The starting design is a 63-residue minibinder that lays two helices, a loop and a short strand against an agglutinin C-terminal domain-containing protein from a Dehalococcoidia bacterium. All structures and changes in binding described here are computed, not measured.

Target sequence: MDEKETELVELQISYEGLMTGHGYTLTDPTYSALMRFLENDDTDKAEYIKGEYECAEFATNLCNRAEDKDIRCAYVSLRFPDGRGHAIVAFDTIDKGLTYIEPQYDDLVEIEIGKPFYQCIIPSGDYTYEKSDQDDTIEKVLVAW

Starting design: RSYEERIEAAEELLERIEEFMEKNGEEDERLEDMYEVLEIILKFASLGGKFRRDFEVEVLSSR

The predicted pose of the binder on its target:
């Protein structure tokens, strides 16, 4: 192993040390408890403000509100072509598994690598998601708990 | 380590990774993944993410 590889391994060890060794006090919900939480949370939704209150803010604030109620919530980063991205959330439900949510409207998302994001969102009401002006094909998903 | 100390450590590690990449020129896939995850964690913290107990990140891709 050369000197470059040794330095790289040391960085990786530091990274892993930063990420591990934690106890949880948050819990994972049932699917029905999750749906109840989301239903009650919608009454205080912030207004989308381009440049100031965007997808990352929606996702972060939903995570914070979930954690205030002792519900574990992941911040999820989606990657599109050309370095563009989008932020959503996820919950690991004990009865239906990992559930992705678009926090602006609390819609379910069925993530599929290689599929445009707007096609992955399942509208909960009488609306449809329009094709994005830019390519929103999902190339990578990072789930941060 | 406190949440704030972990965030400071994440910032420091990101700088170390940037320095390594500048020095060695070529990027490694492991470094790119670590860099991207640290950016996400720091973005979350900068927006007021306060209750994270772990920095567990899972990466899913078409590979």
């Amino acid at each position: 192993m050369d000197e470059k590889e040794t330095e790289l391994v040391e960085l990786q060890i530091s990274y892993e040390g930063l990420m591990t060794g934690h106890g949880y006090t948050l819990t994972d919900p049932t699917y029905s408890a999750l749906m109840r939480f989301l239903e009650n949370d919608d009454t205080d939704k912030a207004e989308y403000i381009k440049g100031e209150y965007e997808c990352a803010e929606f996702a972060t604030n939903l995570c914070n509100r979930a954690e205030d109620k002792d519900i574990r919530c992941a911040y999820v980063s989606l990657r599109f072509p050309d370095g563009r991205g989008h932020a959503i959330v996820a919950f690991d439900t004990i009865d239906k598994g990992l559930t992705y949510i678009e926090p602006q409207y609390d819609d379910l998302v069925e993530i599929e690598i290689g599929k445009p994001f707007y096609q992955c969102i399942i509208p909960s009401g009488d609306y449809t998601y329009e094709k994005s002006d830019q390519d929103d094909t999902i190339e990578k998903v990072l789930v941060a708990w | 380590r406190s949440y704030e100390e972990r965030i400071e450590a994440a910032e420091e590690l990101l700088e170390r990774i940037e320095e390594f990449m500048e020095k060695n020129g070529e990027e490694d896939e492991r470094l790119e993944d670590m860099y991207e995850v640290l950016e996400i964690i720091l973005k979350f913290a900068s927006l007021g993410g306060k209750f994270r107990r772990d920095f567990e990140v899972e990466v899913l891709s078409s590979r």

The binder's first helix rests L13, I17 and F20 along the target's N-terminal helix, around L11 and Y15. Its second helix runs from that same region to the target's T60 and Y75. The loop passes the target's H22, and the strand pairs, backbone to backbone, with the target's V141 to W145. Each variant is made from the running best, initially this design.

The binder's L47, on the second helix, lies against the target's A56, E57 and T60. Going by the prediction, is L to M at position 47 something I'd regret ordering?

Result: Not really; predicted binding is about the same, and the running best stands. M47 still reaches the target's E57 and T60 but lets go of A56. The two side chains are hydrophobic and similar in size, which probably makes this an even trade.

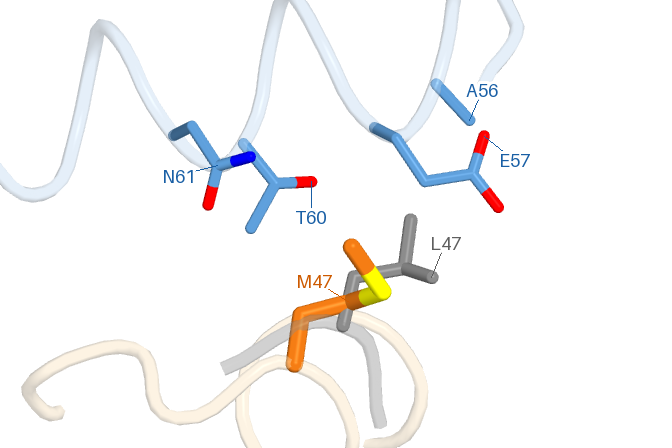
L to M at position 47 beside the target's A56, E57, T60 and N61, with the old side chain gray, the new one orange and target residues blue. In every panel, a dashed line is a polar contact in that particular model; only those that persist from model to model count as bonds in the text.

The binder's M34 contacts the target's Q12 and Y15, and its loop residue D54 hydrogen-bonds to the target's H22. Is a variant with M to I at position 34 and D to S at position 54 a predicted improvement?

Result: No, it's on par and is not kept. I34 has the same partners as methionine, while S54 leaves the target's H22 and hydrogen-bonds to the backbone of W145. One polar attachment may simply be replacing another.

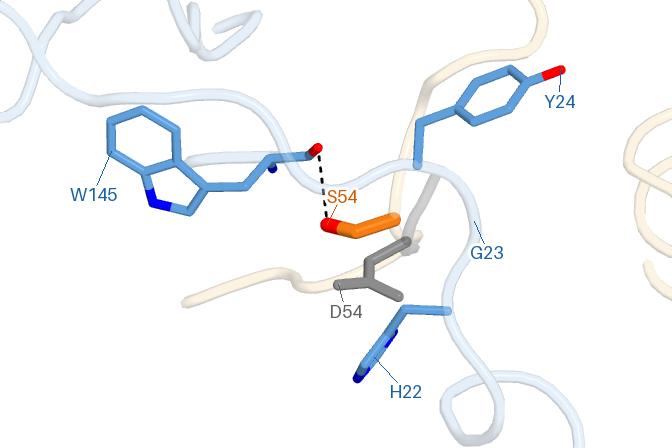
D to S at position 54, with the target's H22, G23, Y24 and W145.

On the second helix, the binder's K43 only grazes the target's A56 and Y75. On the strand, its L60 pairs with and leans against the target's V141. What is the computed verdict on K to L at position 43 together with L to Y at position 60: help, hindrance or neither?

Result: A help, and this becomes the running best. L43 settles against the target's A56 and T60, whose methyl groups plausibly suit leucine better than a charged lysine. Y60 keeps both interactions with V141. Farther off, the binder's R6 gains a hydrogen bond to the backbone of the target's M19. Neither substitution is tested alone, so they share the credit.

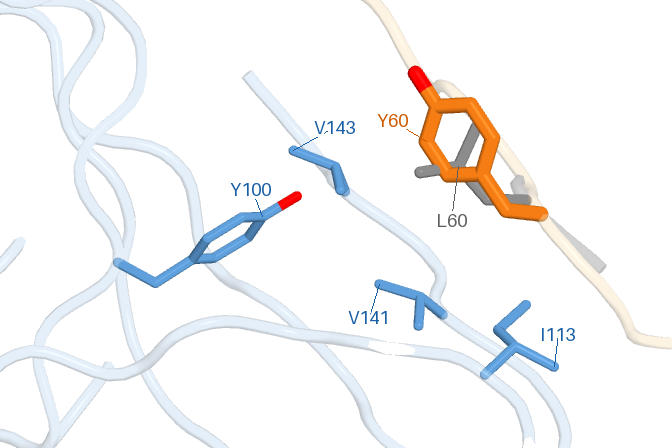
L to Y at position 60, with the target's Y100, I113, V141 and V143.

The binder's A10, on the first helix, makes only glancing contact with the target's L18. Is A to N at position 10 predicted to give weaker binding?

Result: Yes, weaker binding is predicted, and alanine stays. N10 hardly meets L18 either, and the binder's R6 loses its hold on the target's L18 and M19. Asparagine is polar and less comfortable in a helix than alanine, so it may unsettle this stretch.

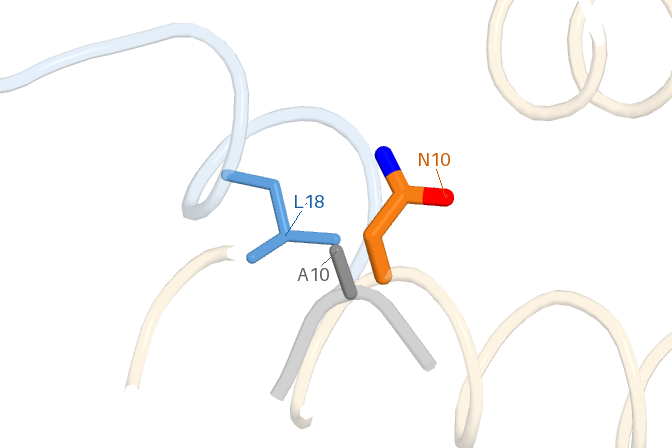
A to N at position 10, with the target's L18.

The binder's L43 sits against the target's A56 and T60. Should L to Y at position 43 be considered a gain-of-binding variant in the model?

Result: No, it is predicted to lose binding and is set aside. Y43 keeps those partners and adds a hydrogen bond to the backbone of the target's E57. However, the binder's R6 and F55 lose bonds to the target's M19, and its R52 loses one to H22. The bulky ring may nudge the binder out of position, costing more than it gains locally.

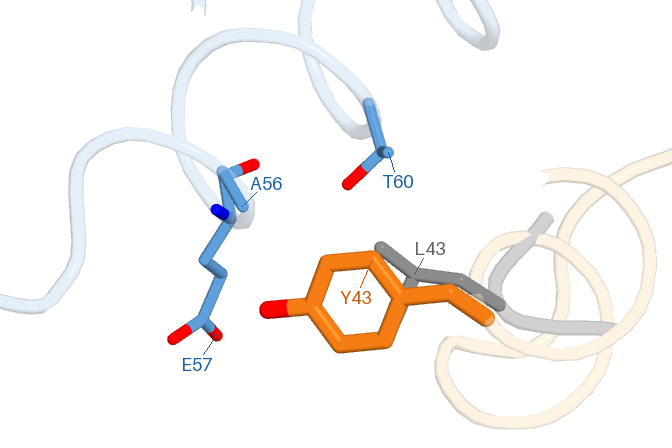
L to Y at position 43, with the target's A56, E57 and T60.

The binder's loop residue G49 brushes the target's N64, and its E56 pairs through the backbone with the target's W145. Does combining G to A at position 49 with E to I at position 56 help or hurt predicted binding?

Result: It hurts, so neither is kept. Both positions retain their contacts, which leaves the decline unexplained locally, though the binder's bonds from R6 to the target's M19 and from R52 to H22 disappear. The loop may need glycine's flexibility, or the strand may prefer glutamate.

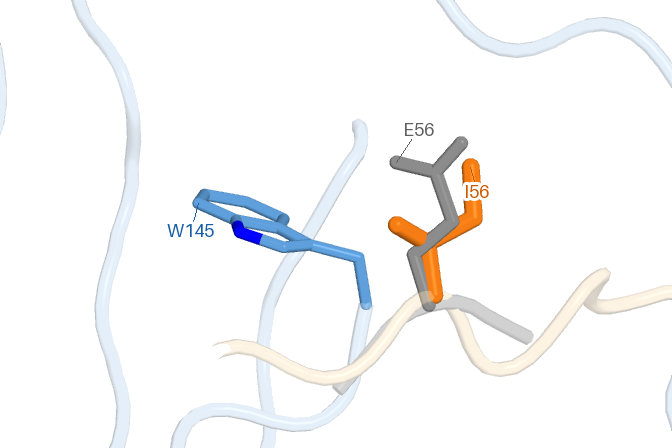
E to I at position 56, with the target's W145.

The binder's F55 bonds to the backbone of the target's M19 and nestles among M19, A144 and W145. Its E58 pairs with the target's V143. Would I be expected to regret ordering F to H at position 55 plus E to V at position 58?

Result: Probably; predicted binding gets worse, and the pair is dropped. H55 gains a hydrogen bond to the backbone of the target's W145 but gives up A144 and the bond to M19. V58 preserves the strand pairing, and the binder's R6 loses the target's L18 and M19. A smaller, more polar ring may suit this hydrophobic spot poorly, although valine could also contribute.

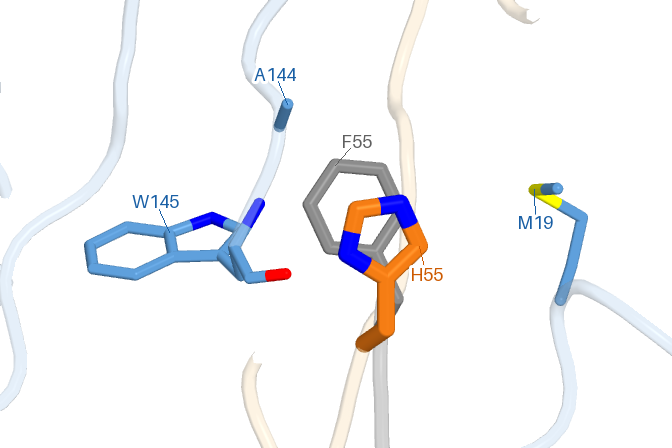
F to H at position 55, with the target's M19, A144 and W145.

The binder's R1 hydrogen-bonds through its backbone to the target's H22. Does R to M at position 1 improve on the running best in the prediction?

Result: No, the two are level, and arginine remains. M1 makes the same bond, as one might expect of a contact that needs no particular side chain.

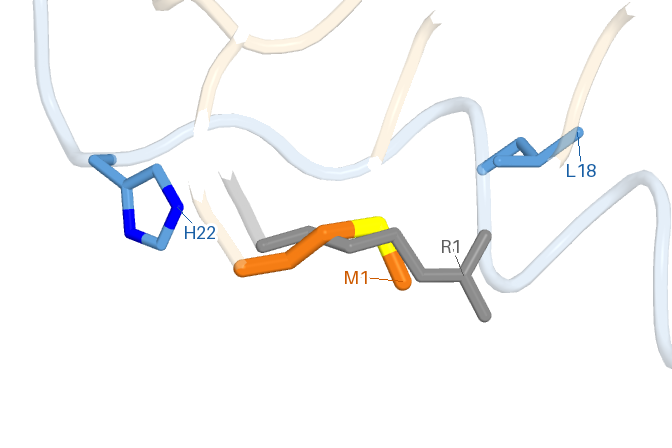
R to M at position 1, with the target's L18 and H22.

The binder's R16 lies along the target's L11 and hydrogen-bonds to S14, while its E56 pairs with the target's W145. Are R to D at position 16 and E to L at position 56 together a predicted help, a hindrance or neither?

Result: A hindrance, and the running best is unchanged. The short D16 scarcely reaches the target's L11 and loses S14. L56 adds side-chain contact with W145, but the binder's R6 again loses its bond to the target's M19. Arginine's lost reach is a plausible cause, though this variant cannot separate it from the change at position 56.

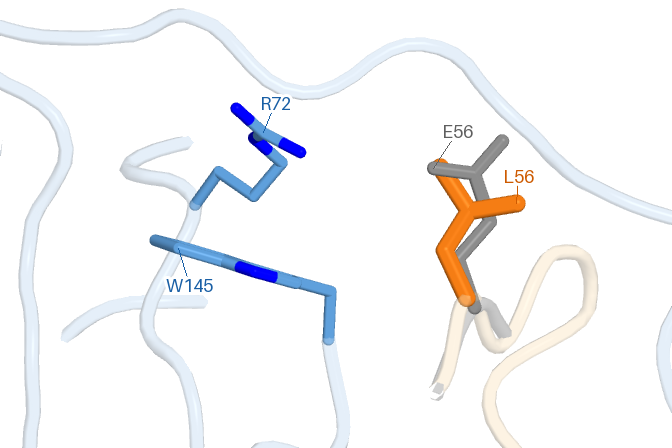
E to L at position 56, with the target's R72 and W145.

The binder's L47 now touches the target's E57 and T60. Its R52 forms a backbone bond with the target's H22 and rests on Y24. Is poorer binding expected from L to M at position 47 with R to D at position 52?

Result: No; better binding is expected, and both are carried forward. M47 touches the target's E57. D52 tucks against the target's G21 and H22, keeping the backbone bond and adding another hydrogen bond to H22, while the binder's F51 takes over the contact with Y24. Since M47 alone is neutral in the starting design, the fit of aspartate beside histidine is the likelier explanation, but the two could be acting together.

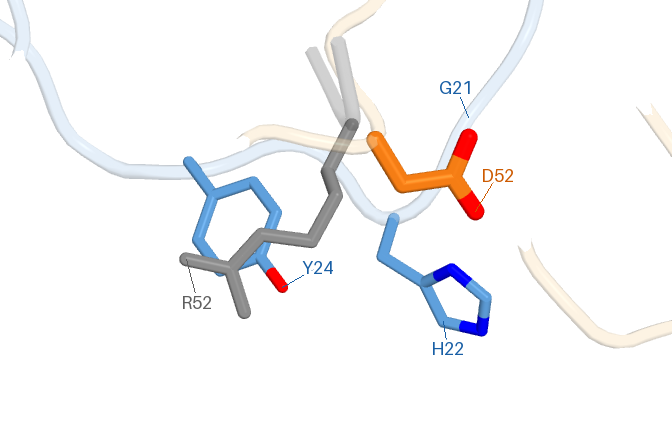
R to D at position 52, with the target's G21, H22 and Y24.

In this running best, the binder's F55 holds the target only by its backbone bond to M19. Does F to W at position 55 count as a predicted gain of binding?

Result: Yes, it gains, and it becomes the running best. W55 keeps that bond and presses against the target's M19, A144 and W145. The larger ring system probably fills a hydrophobic space that phenylalanine no longer spans in this design.

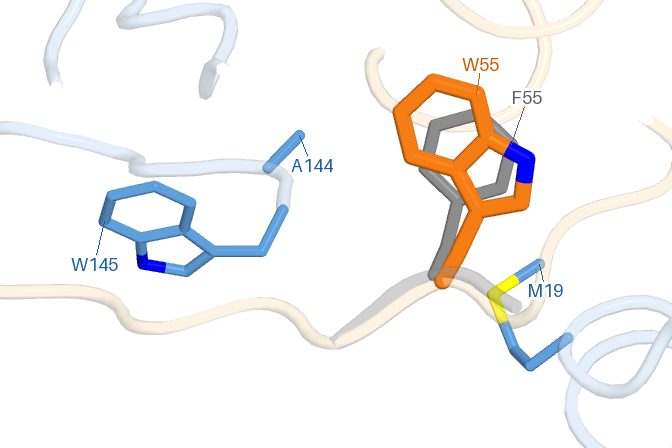
F to W at position 55, with the target's M19, A144 and W145.

The binder's D54 now touches the target's T20 and hydrogen-bonds to the backbone of G21. Its E58 still pairs with the target's V143. Is D to E at position 54 with E to F at position 58 expected to hurt or help?

Result: It is expected to hurt, and is not adopted. E54 touches the target's G21 but loses the hydrogen bond and the contact with T20. F58 keeps its pairing and adds contact with W145. Glutamate may be too long for this part of the loop, although the loss cannot be assigned to either substitution alone.

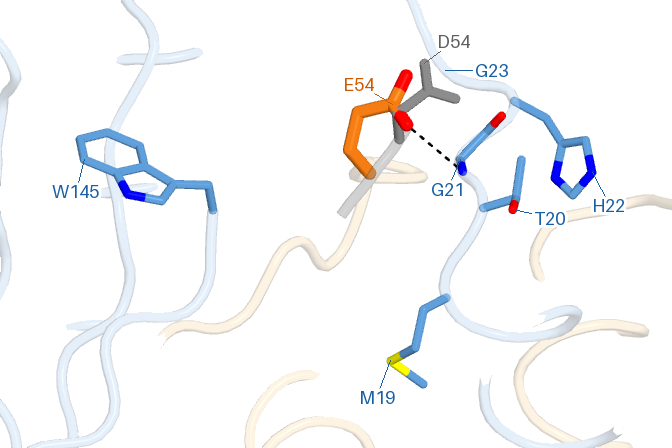
D to E at position 54, with the target's M19, T20, G21, H22, G23 and W145.

Between them, the binder's D52 and D54 grip the target's T20, G21 and H22. On the model's evidence, would I regret ordering D to K at position 52 with D to S at position 54?

Result: Probably; predicted binding falls, and both aspartates stay. K52 swings toward the target's Y24, L26 and E67, and S54 only skims M19 and W145. Neither holds the target's T20 to H22 segment any longer, and the binder's R6 loses the target's L18 and M19. The loop seems to have lost its anchorage.

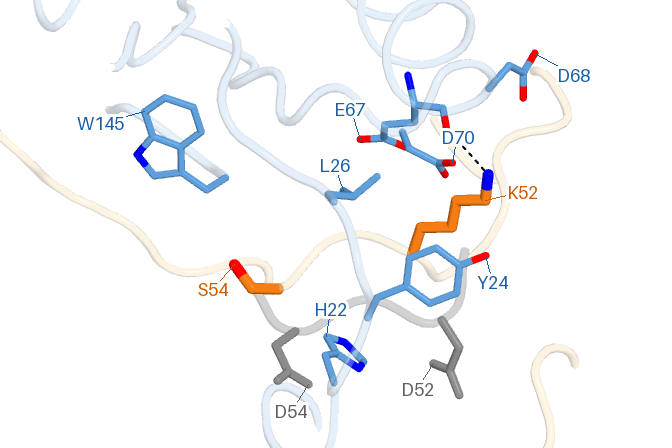
D to K at position 52 and D to S at position 54, with the target's H22, Y24, L26, E67, D68, D70 and W145.

Just beyond the strand, the binder's S62 forms a backbone bond with the target's E139. Is S to N at position 62 an improvement in computed binding?

Result: No, it's a step backward, so serine is retained. N62 touches the target's I113 in place of bonding to E139, and the binder's W55 slips off the target's A144 and W145. Loosening the end of the pairing may disturb the strand along its length.

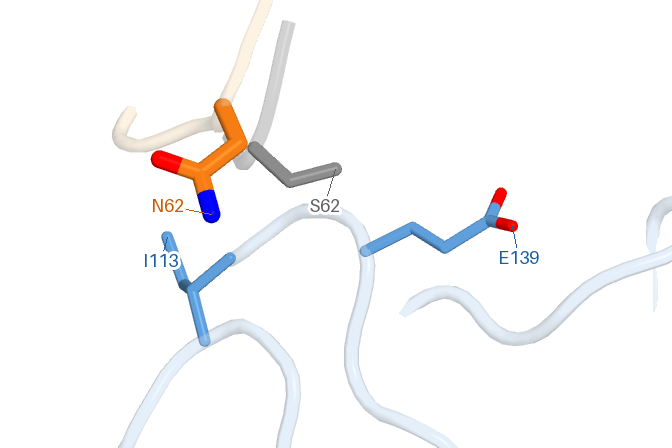
S to N at position 62, with the target's I113 and E139.

The binder's D52 sits against the target's G21 and hydrogen-bonds to H22. What is the predicted verdict on D to K at position 52 by itself?

Result: A large hindrance, and it is discarded. K52 abandons the target's G21 and H22 for Y24 and L26. The binder's R6 loses the target's L18 and M19, and its L13 loses L11. This isolates position 52, and suggests that a long, positive side chain cannot supply the close fit that aspartate makes. The contacts do not explain why the drop is milder when S54 is also present.

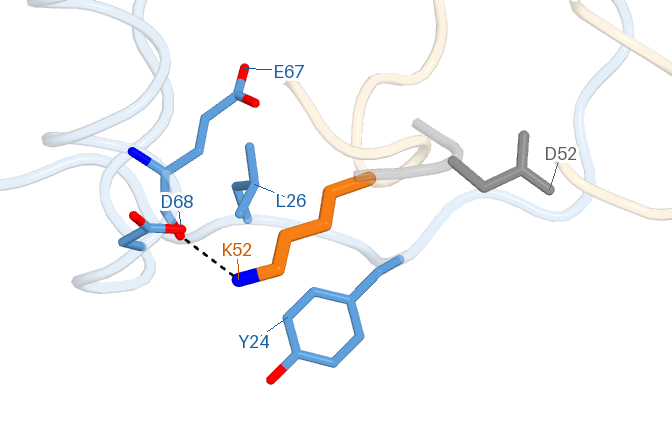
D to K at position 52, with the old binder laid onto the new pose and the target's Y24, L26, E67 and D68 drawn.

The binder's N24, at the end of the first helix, touches the target's K4. Is the variant with N to H at position 24 predicted to bind less well than the running best?

Result: No, comparable binding is predicted, and asparagine stays. H24 keeps the contact with K4 and adds a hydrogen bond to the target's E7. At the rim of the interface, where water competes, such a bond is probably worth little.

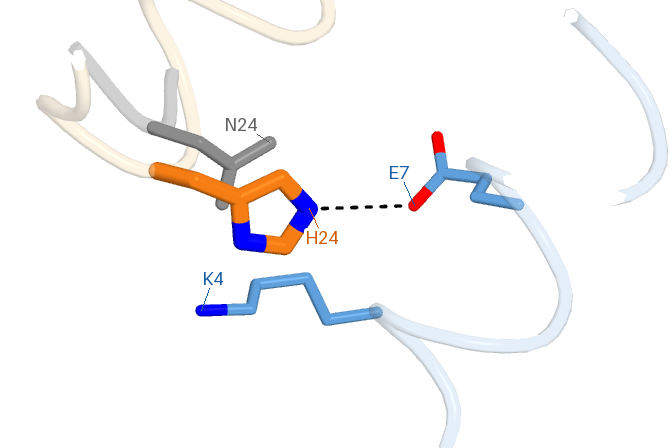
N to H at position 24, with the target's K4 and E7.

The binder's M34 contacts the target's Q12 and Y15, and its F51 rests on the target's Y24 and E67. Should M to I at position 34 with F to G at position 51 be considered a predicted gain?

Result: No, the pair is neutral and is not taken up. I34 again keeps both partners. G51 all but loses the target's Y24, but the binder's K50 moves onto it and forms a salt bridge with the target's D70, which may make up for the missing ring.

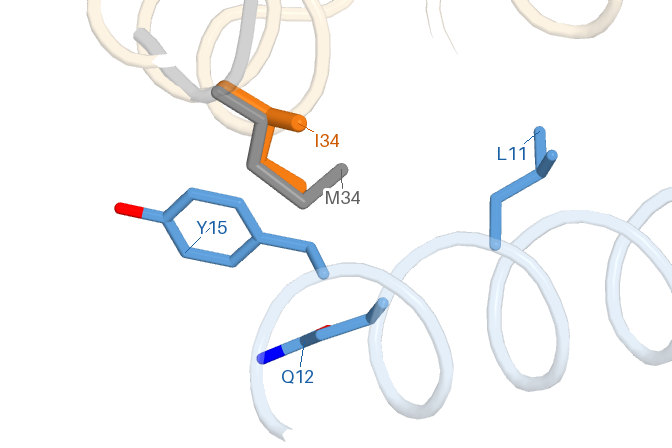
M to I at position 34, with the target's L11, Q12 and Y15.

The best design overall carries K to L at position 43, L to M at position 47, R to D at position 52, F to W at position 55 and L to Y at position 60. It is predicted to bind far better than the starting design, and its interface is modelled with confidence.

Final design: RSYEERIEAAEELLERIEEFMEKNGEEDERLEDMYEVLEIILLFASMGGKFDRDWEVEVYSSR

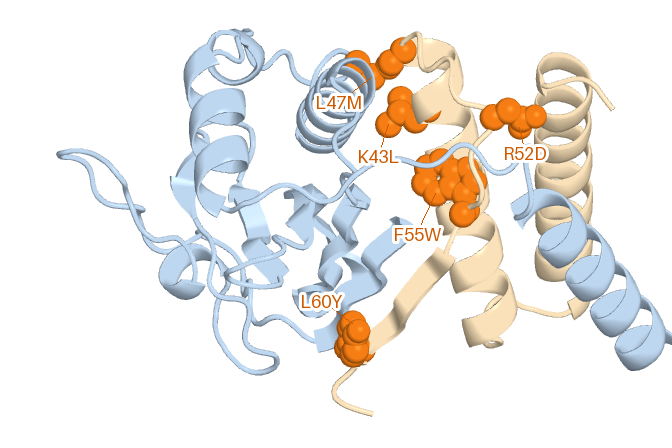
The whole final complex, with the target pale blue, the binder pale orange and the side chains that differ from the start as orange spheres.

For this target, the predictions favor a hydrophobic helical face joined to a closely fitted loop and strand. The binder's L13, I17, F20, M34 and V37 cover the target's N-terminal helix, while I40, L43 and F44 cover the patch around its A56, T60 and Y75. Beside these, the binder's D33 and E36 form salt bridges with the target's K140 and R79. Leucine is favored over tyrosine at binder position 43 and alanine over asparagine at position 10, whereas positions 1, 24, 34 and 47 tolerate the alternatives tried.

The clearest predicted preferences in the loop are for a short, acidic D52 against the target's H22 and a large, aromatic W55 against its M19, A144 and W145. The strand should keep its backbone pairing through to the bond between the binder's S62 and the target's E139. The predictions argue most strongly against lysine at binder position 52, and also against asparagine at position 62. Hydrophobic replacements for the binder's E56 and E58 appear only in variants that fare worse, though always alongside another substitution. Many of the poorer variants also lose the bond from the binder's R6 to the backbone of the target's M19, so a new local contact is best judged by whether the rest of the interface stays in place.